Side-chain swaps in a minibinder against a PNPLA domain-containing protein

The target is a PNPLA domain-containing protein.

Target sequence: MTKPIRVALSGSGFRLPAHLGALRAIHDAGFDVVELAGTSGGSIVAALYAAGMTLDEMYDLCMSLDWSPMMRFSPWSLLTKQALCNGDALLELLTKHTEGKTFAALDVDLKVIASDLASEAEFQFSRDKTPDVPIALAARASASIPIVFAPVEHNGAVLVDGGCTDNMPASDLTVDEVPRLGIYLVSTDSPLLPGRRGLATLAPRIIDLLLASNEESHVALDTHNGAQIVPIQTGYASSFDRKMPAETRLRLFKDGYSATAAALENLH

Starting minibinder sequence: WREELRAVFRILLSLLFRFFFKYRGSRGYRRIAIKVLRNVVKVIKRFSRDEDGEDIFTEEELRRLAEDHGYDRDFIEEVLR

Folding the sequences together gives this model.
């Protein structure tokens, strides 16, 4: 018999394997994830999980994923949307792996957090608020780092990366007798990749800096009312390494697993 | 090499100033814009120290660039704080 749990996943950049390690530890400890909230890279992991992708399938994807096709410079997008990348490749990847599912179609109560420039506030995608929205679009919006990807416009909202307002969406979880766990990827002192020299590489350099700045927006968390926060030290990994080495991916996974497993022992 | 890095940072900051100006409403987007720009400035300073040990941009250069894009001085002081 499994025990219910509610989980929030922080922004992660490309450090997705740490979130997978955390989810594996939760599963191994006999918990059933009934609610999942995610911001930015955490929303990508949350959407894949909520869509029904198995942890083994998610592991295979995240251990082999090359972000380069999703980070291609688009002069048209820069001219028309003030964005270096048009975001279509990311949306296509997410749509493929979530099978086009909407929030209403999910067994898990998924919440995806973006930031709304129009209201200057957090915007929540959820079964209650946006039942007919494809979860891939929500994750795409949640990962729309300013300048890197065009904002996603939705019913008058102008949506950018959720880390701009709520990097650790534990406060978006339902408050009841079910335990709440927040998985927070700590990226302080994360290394910058060596800069490529020359103006011919301008767009890739700008993208690298914007990805790094998104990690700076993932500031250490306030205490959340009744939720247990599991910090996972990931500062050894660059958040913007498009072709992250397999060794680093494996370390992220193991560190996410270990920190979460330890925290779950303290829960009971 | 230093001049190339300054060009990269100037272009990046100009893109961000134009981005938030483009996507502003009648209410302004000061909270989110300030938070994002603070983080970008922090990264620029980390990168500058890691590469040269010297500031690539002075604070006054940042203020002037913001003013050139239509931002008031109170806005940029919040970013630099």
């Amino acid at each position: 018999m499994t025990k219910p749990i509610r989980v929030a996943l922080s922004g992660s950049g490309f450090r997705l394997p740490a979130h997978l390690g955390a989810l594996r530890a939760i599963h191994d400890a006999g918990f059933d994830v009934v609610e999942l909230a995610g911001t930015s890279g955490g929303s990508i992991v949350a959407a894949l999980y909520a869509a029904g992708m198995t942890l083994d399938e998610m592991y295979d994807l995240c251990m082999s994923l090359d972000w380069s096709p999703m980070m291609r410079f688009s002069p048209w997008s820069l001219l028309t949307k003030q964005a270096l990348c048009n975001g279509d490749a990311l949306l296509e990847l997410l749509t493929k792996h979530t099978e086009g599912k909407t929030f209403a179609a999910l067994d898990v109560d998924l919440k995806v957090i973006a930031s709304d420039l129009a209201s200057e506030a957090e915007f929540q995608f959820s079964r209650d608020k946006t039942p007919d929205v494809p979860i891939a679009l929500a994750a795409r919006a949640s990962a729309s780092i300013p300048i890197v990807f065009a904002p996603v416009e939705h019913n008058g909202a102008v949506l950018v990366d959720g880390g701009c307002t709520d990097n650790m969406p534990a406060s978006d979880l339902t408050v009841d007798e079910v335990p709440r766990l927040g998985i927070y990827l700590v990226s302080t002192d994360s290394p910058l990749l060596p800069g490529r020299r020359g103006l011919a590489t301008l767009a890739p350099r700008i993208i690298d800096l914007l990805l790094a700045s998104n990690e700076e927006s993932h500031v250490a968390l306030d205490t959340h009312n009744g939720a247990q926060i599991v910090p996972i030290q990931t500062g050894y990994a660059s958040s913007f390494d498009r072709k992250m080495p397999a060794e680093t991916r494996l370390r992220l996974f193991k560190d996410g697993y270990s920190a979460t497993a330890a925290a779950l022992e303290n829960l009971h | 090499w230093r001049e190339e890095l300054r060009a990269v940072f100037r272009i990046l900051l100009s893109l961000l100033f134009r981005f938030f100006f483009k996507y502003r409403g009648s209410r302004g987007y000061r909270r989110i814009a300030i938070k994002v720009l603070r983080n970008v400035v922090k990264v620029i300073k980390r990168f500058s120290r890691d590469e040269d040990g010297e500031d690539i941009f002075t604070e006054e250069e940042l203020r002037r660039l913001a003013e050139d894009h239509g931002y008031d001085r109170d806005f940029i002081e919040e970013v630099l704080r």

All structures and binding changes described here are computed predictions, not measurements.

1. The mutant carrying F20I and Y23F is predicted to bind much more weakly than the starting design. Originally, binder F20 rests against target L117 and P146, while binder Y23 lies on target P151 and V158 and hydrogen-bonds to the K81 backbone. The mutant cannot be placed reliably, so its contacts are unknown. Losing either a broad aromatic ring or a hydrogen-bonding hydroxyl could be responsible.

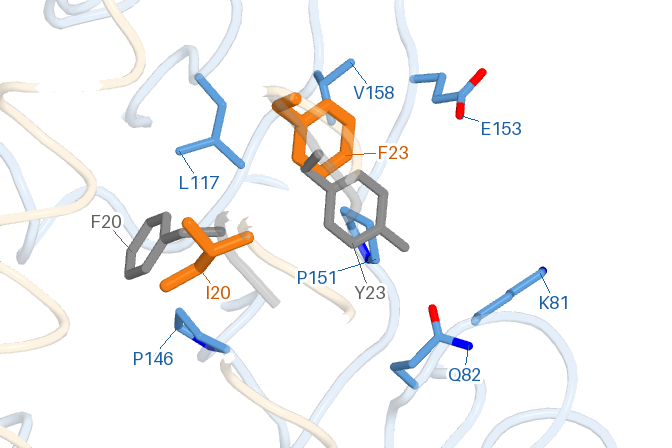
The Y23F and F20I swaps, with old side chains in gray, new ones in orange, and target residues including K81, L117, P146, P151 and V158 in blue. The close-ups each come from a single predicted structure, whose polar contacts are dashed; a bond that most other predictions lack is treated as absent in the text.

2. Swapping in F20Y and K42E is predicted to weaken binding greatly. Binder Y20 keeps target L117 but loses P146, and E42 loses the lysine's faint contact with target E216. Binder I32 also gives up its backbone hydrogen bond to target E120. The added hydroxyl may suit a nonpolar patch poorly, or the new negative charge may repel E216.

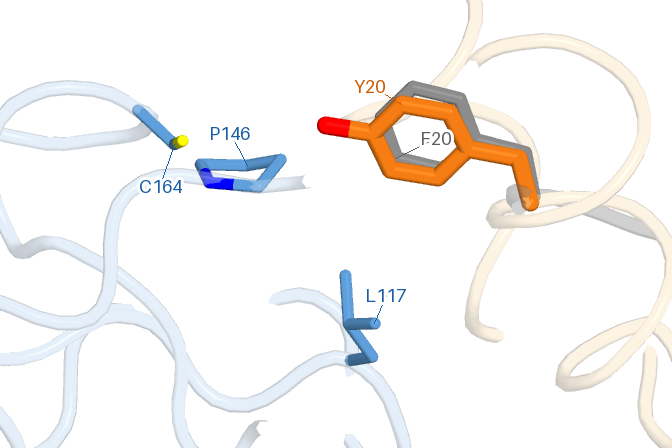
The F20Y swap with target L117, P146 and C164.

3. With W1Y and R46Y, the binder is predicted to bind far more weakly. In the starting design, binder W1 leans on target R197, and binder R46 forms a salt bridge with target E216 and a hydrogen bond to the S190 backbone. Tyrosine cannot supply that charge pairing, but with no dependable pose for the mutant, the cause remains uncertain.

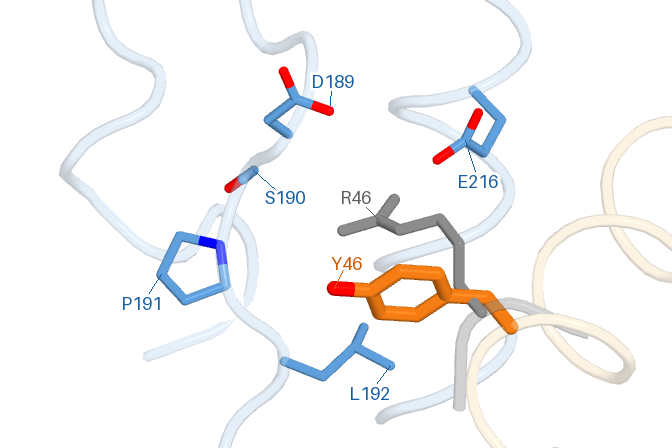
The R46Y swap, with the mutant laid onto the earlier pose, near target S190, P191, L192 and E216.

4. F9V together with E51D leaves predicted binding about the same. Both side chains become shorter, so binder position 9 no longer reaches target L209 and position 51 loses its salt bridge to target R197. Binder K42 gains a salt bridge to target E216, which may compensate. The swaps are not kept.

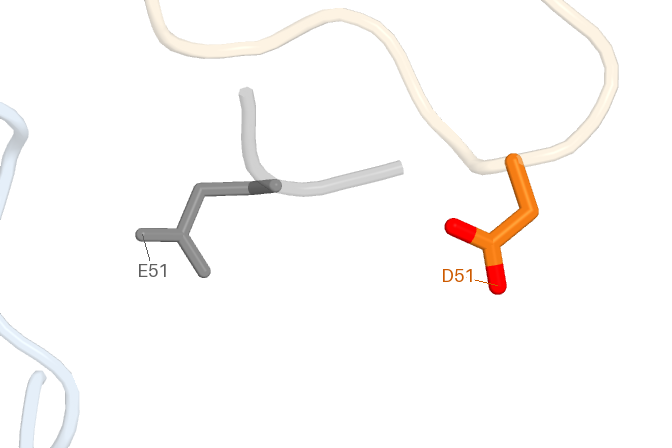
The E51D swap, with the old binder laid onto the new pose and no target residue close enough to draw.

5. The L12I and K35Y mutant is predicted to bind more weakly. Binder position 12, in the first helix, moves from target L209 and L210 to I206. In the second helix, Y35 retains the lysine's contact with target C164 and adds S217. The pose shifts, separating binder L16 from target L210 and breaking the backbone hydrogen bond from binder I32 to target E120. Either the differently branched isoleucine or the bulky ring may upset how the helices sit.

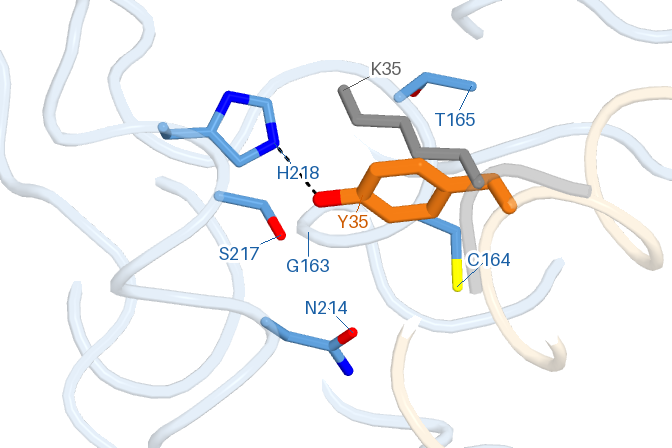
The K35Y swap among target residues including C164, T165, S217 and H218.

6. K22H and E51L are jointly predicted to strengthen binding. Binder H22 keeps target Q82 but lets go of K81, and L51 trades the salt bridge with target R197 for a glancing contact with L193. Binder F19 also gains target Q82. Removing a lysine from beside target K81 may ease charge repulsion, although the contacts do not clearly explain the gain. This mutant becomes the best design so far, and both swaps carry forward.

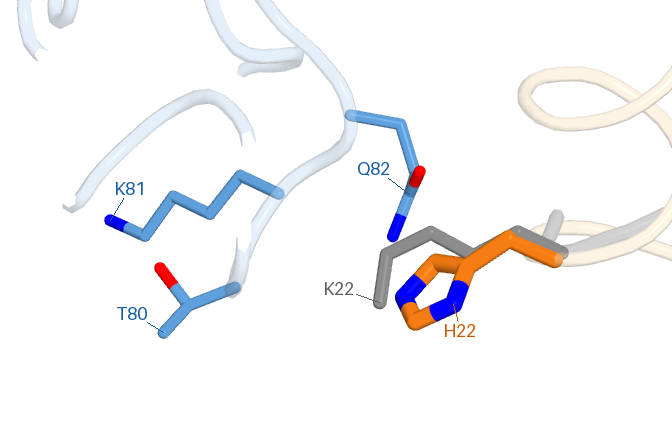
The K22H swap beside target T80, K81 and Q82.

7. Predicted binding hardly changes from the best design so far with F9Y and R31Y. Binder Y9 lies against target L209 as the phenylalanine did. Binder position 31 still hydrogen-bonds to target E120 through its backbone, which probably explains why a very different side chain is tolerated. Neither swap is retained.

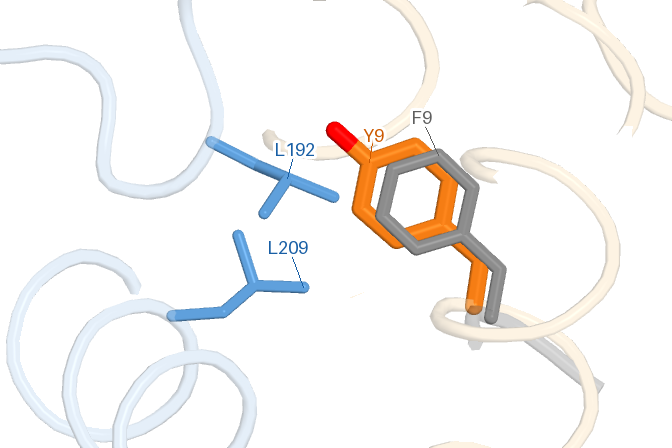
The F9Y swap with target L192 and L209.

8. The mutant with L16I and R30Y is predicted to bind about as tightly as the best design so far. Binder I16 holds target I147 but loses L210, and loop residue Y30 only grazes target E120, without the earlier backbone hydrogen bond. Binder I32 and K35 regain contact with target C164, perhaps offsetting these losses. The swaps are set aside.

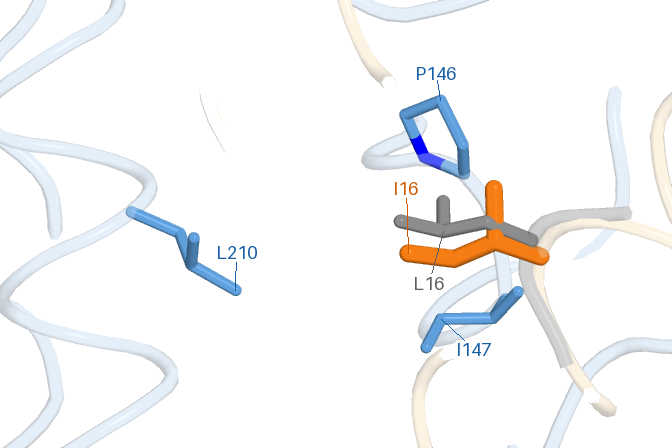
The L16I swap with target P146, I147 and L210.

9. Introducing L5G and R18Q makes little difference to predicted binding. Binder position 5 has no lasting target contact as either residue. Binder R18 hydrogen-bonds to target Q82, whereas the shorter glutamine only brushes it. That bond appears dispensable, though new packing of binder I11 on target L202 and I206 may mask a cost. Neither swap carries forward.

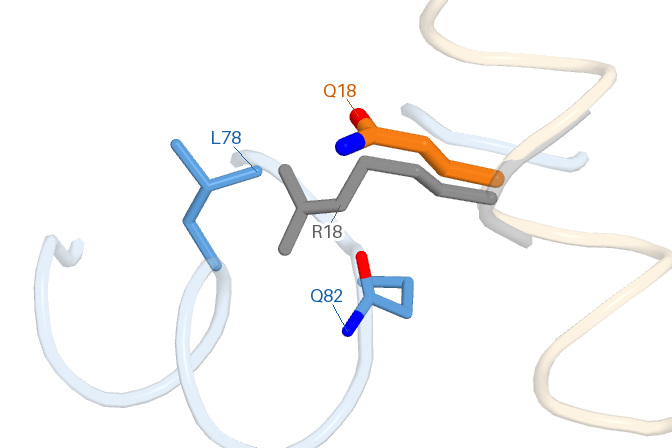
The R18Q swap near target L78 and Q82.

10. The L16R and L51W pair is predicted to weaken binding sharply. Binder R16 keeps target I147 and loses L210, while W51 makes fuller contact with target L193 than leucine did. Mutant 8 also lost the L210 contact with no net penalty, so a likelier cause is the charge placed among nonpolar residues. A cost from the large tryptophan cannot be excluded.

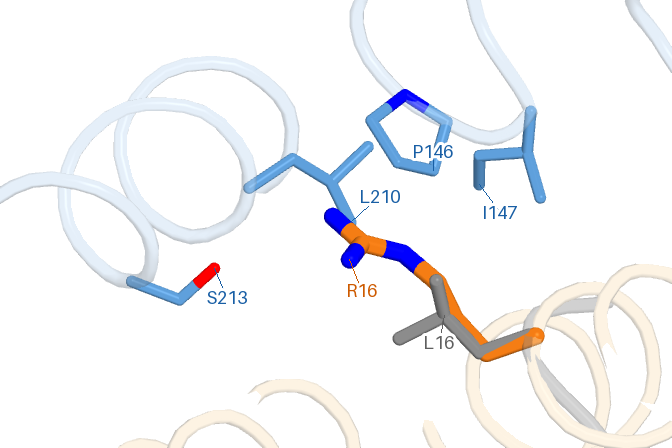
The L16R swap with target P146, I147, L210 and S213.

11. A binder bearing Y29F and V36G is predicted to bind more weakly. Its loop residue F29 settles on target L117 and A118, where the tyrosine only skimmed E120. Binder G36 loses valine's contact with target C164 and scarcely reaches L210. Binder L16 and F20 also part from target L210 and L117, respectively. Glycine may leave a gap and loosen the second helix, or the repositioned ring may disturb nearby packing.

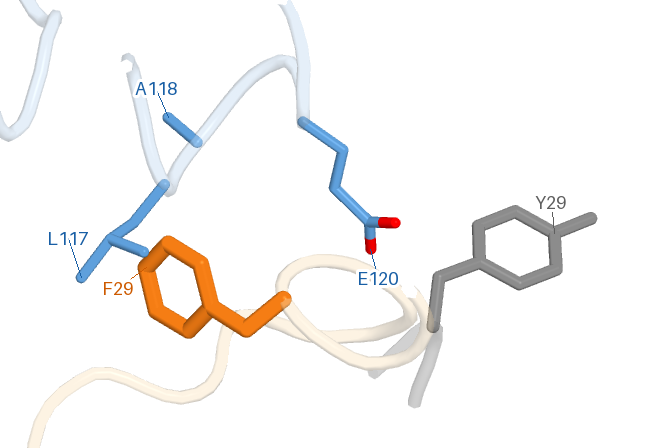
The Y29F swap, with the old binder laid onto the new pose, beside target L117, A118 and E120.

12. V43I combined with R46I has little effect on predicted binding. Binder I43 stays on target A212 and S213 but loses L209, and I46 gives up the salt bridge to target E216. That bridge therefore seems inessential, and its loss alone is unlikely to explain mutant 3. The best design so far is unchanged.

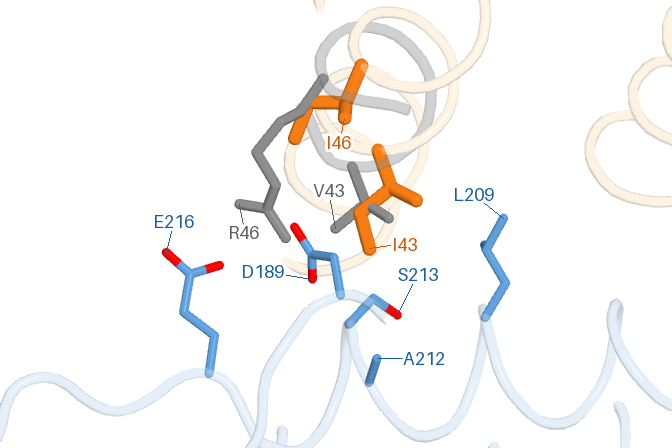
The V43I and R46I swaps near target L209, A212, S213 and E216.

13. For L15Q with Y23R, binding is predicted to be far weaker. Beforehand, binder L15 contacts target I147, and binder Y23 nestles among target K81, L117, P151 and V158 while hydrogen-bonding to the K81 backbone. No trustworthy pose emerges for the mutant. Both swaps bring strongly polar groups to a largely nonpolar surface, and the arginine may also repel target K81.

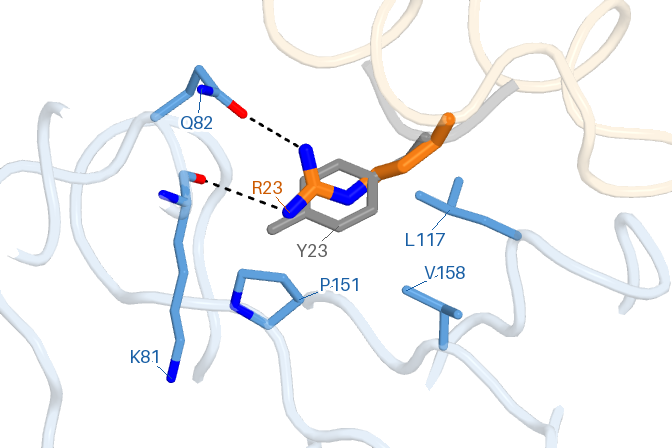
The Y23R swap with target K81, Q82, L117, P151 and V158.

14. The G25H and R31K mutant is predicted to bind more tightly. Binder G25, in the loop between the helices, had no stable target contact. Histidine there lies against target E120 and hydrogen-bonds to both it and the L117 backbone. Binder K31 preserves the backbone hydrogen bond to E120, although binder R30 loses its own. The new histidine contacts are the likeliest source of the gain, but the swaps are not tested separately. Both are kept in the new best design so far.

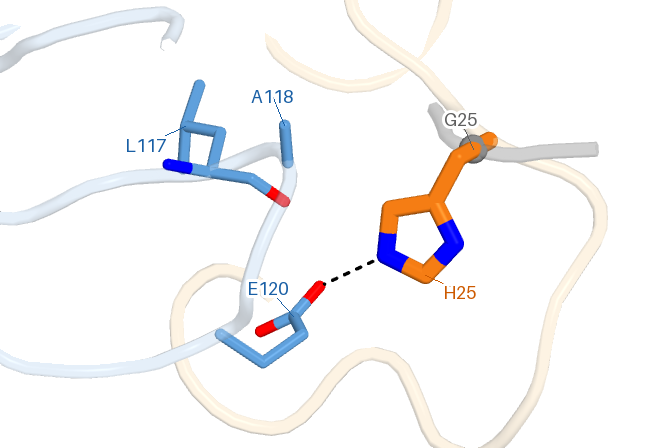
The G25H swap with target L117, A118 and E120.

15. With W1L and Y29S, predicted binding stays roughly level. Binder L1 meets target P194 in place of tryptophan's slight contact with R197, and binder S29 grazes target E120 much as tyrosine did. Neither position seems to need a large ring, and the swaps are not adopted.

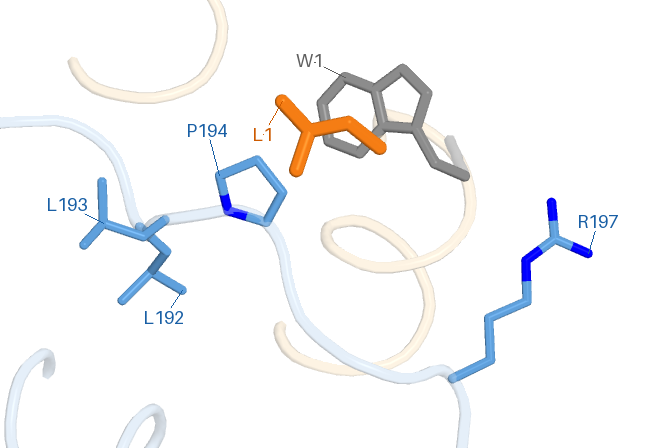
The W1L swap near target L192, L193, P194 and R197.

The best design overall is mutant 14, which carries K22H, G25H, R31K and E51L and is predicted to bind much more tightly than the starting design.

Final sequence: WREELRAVFRILLSLLFRFFFHYRHSRGYRKIAIKVLRNVVKVIKRFSRDLDGEDIFTEEELRRLAEDHGYDRDFIEEVLR

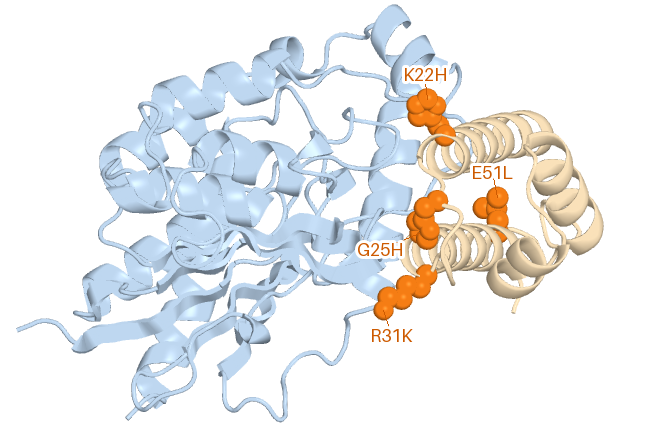
The final complex, with the target in pale blue, the binder in pale orange and the side chains that differ from the start as orange spheres.

The predictions favor a nonpolar face on the binder's first helix. Binder V8, L12, L15 and L16 cover target L202, I206, L209, L210 and I147. The rings of binder F19, F20 and Y23 cover target L117, P146, P151, V158 and V160, with Y23 also hydrogen-bonding to the K81 backbone. Around target E120, the predictions favor histidine at binder position 25 and backbone hydrogen bonds from positions 31 and 32. Nonpolar binder I32 and V36 meet target L117 and C164, respectively. Histidine at binder position 22 and leucine at 51 are favored as a pair.

Binder positions 5, 9, 18, 30, 31 and 43 tolerate the swaps tried, while tolerance at 1, 29, 46 and 51 depends on the replacement or its partner. Because all swaps come in pairs, blame for each loss is inferred. With that caution, the predictions argue against polar or charged side chains at binder positions 15 and 16, replacing F20 or Y23 even with a similar ring, and glycine at position 36.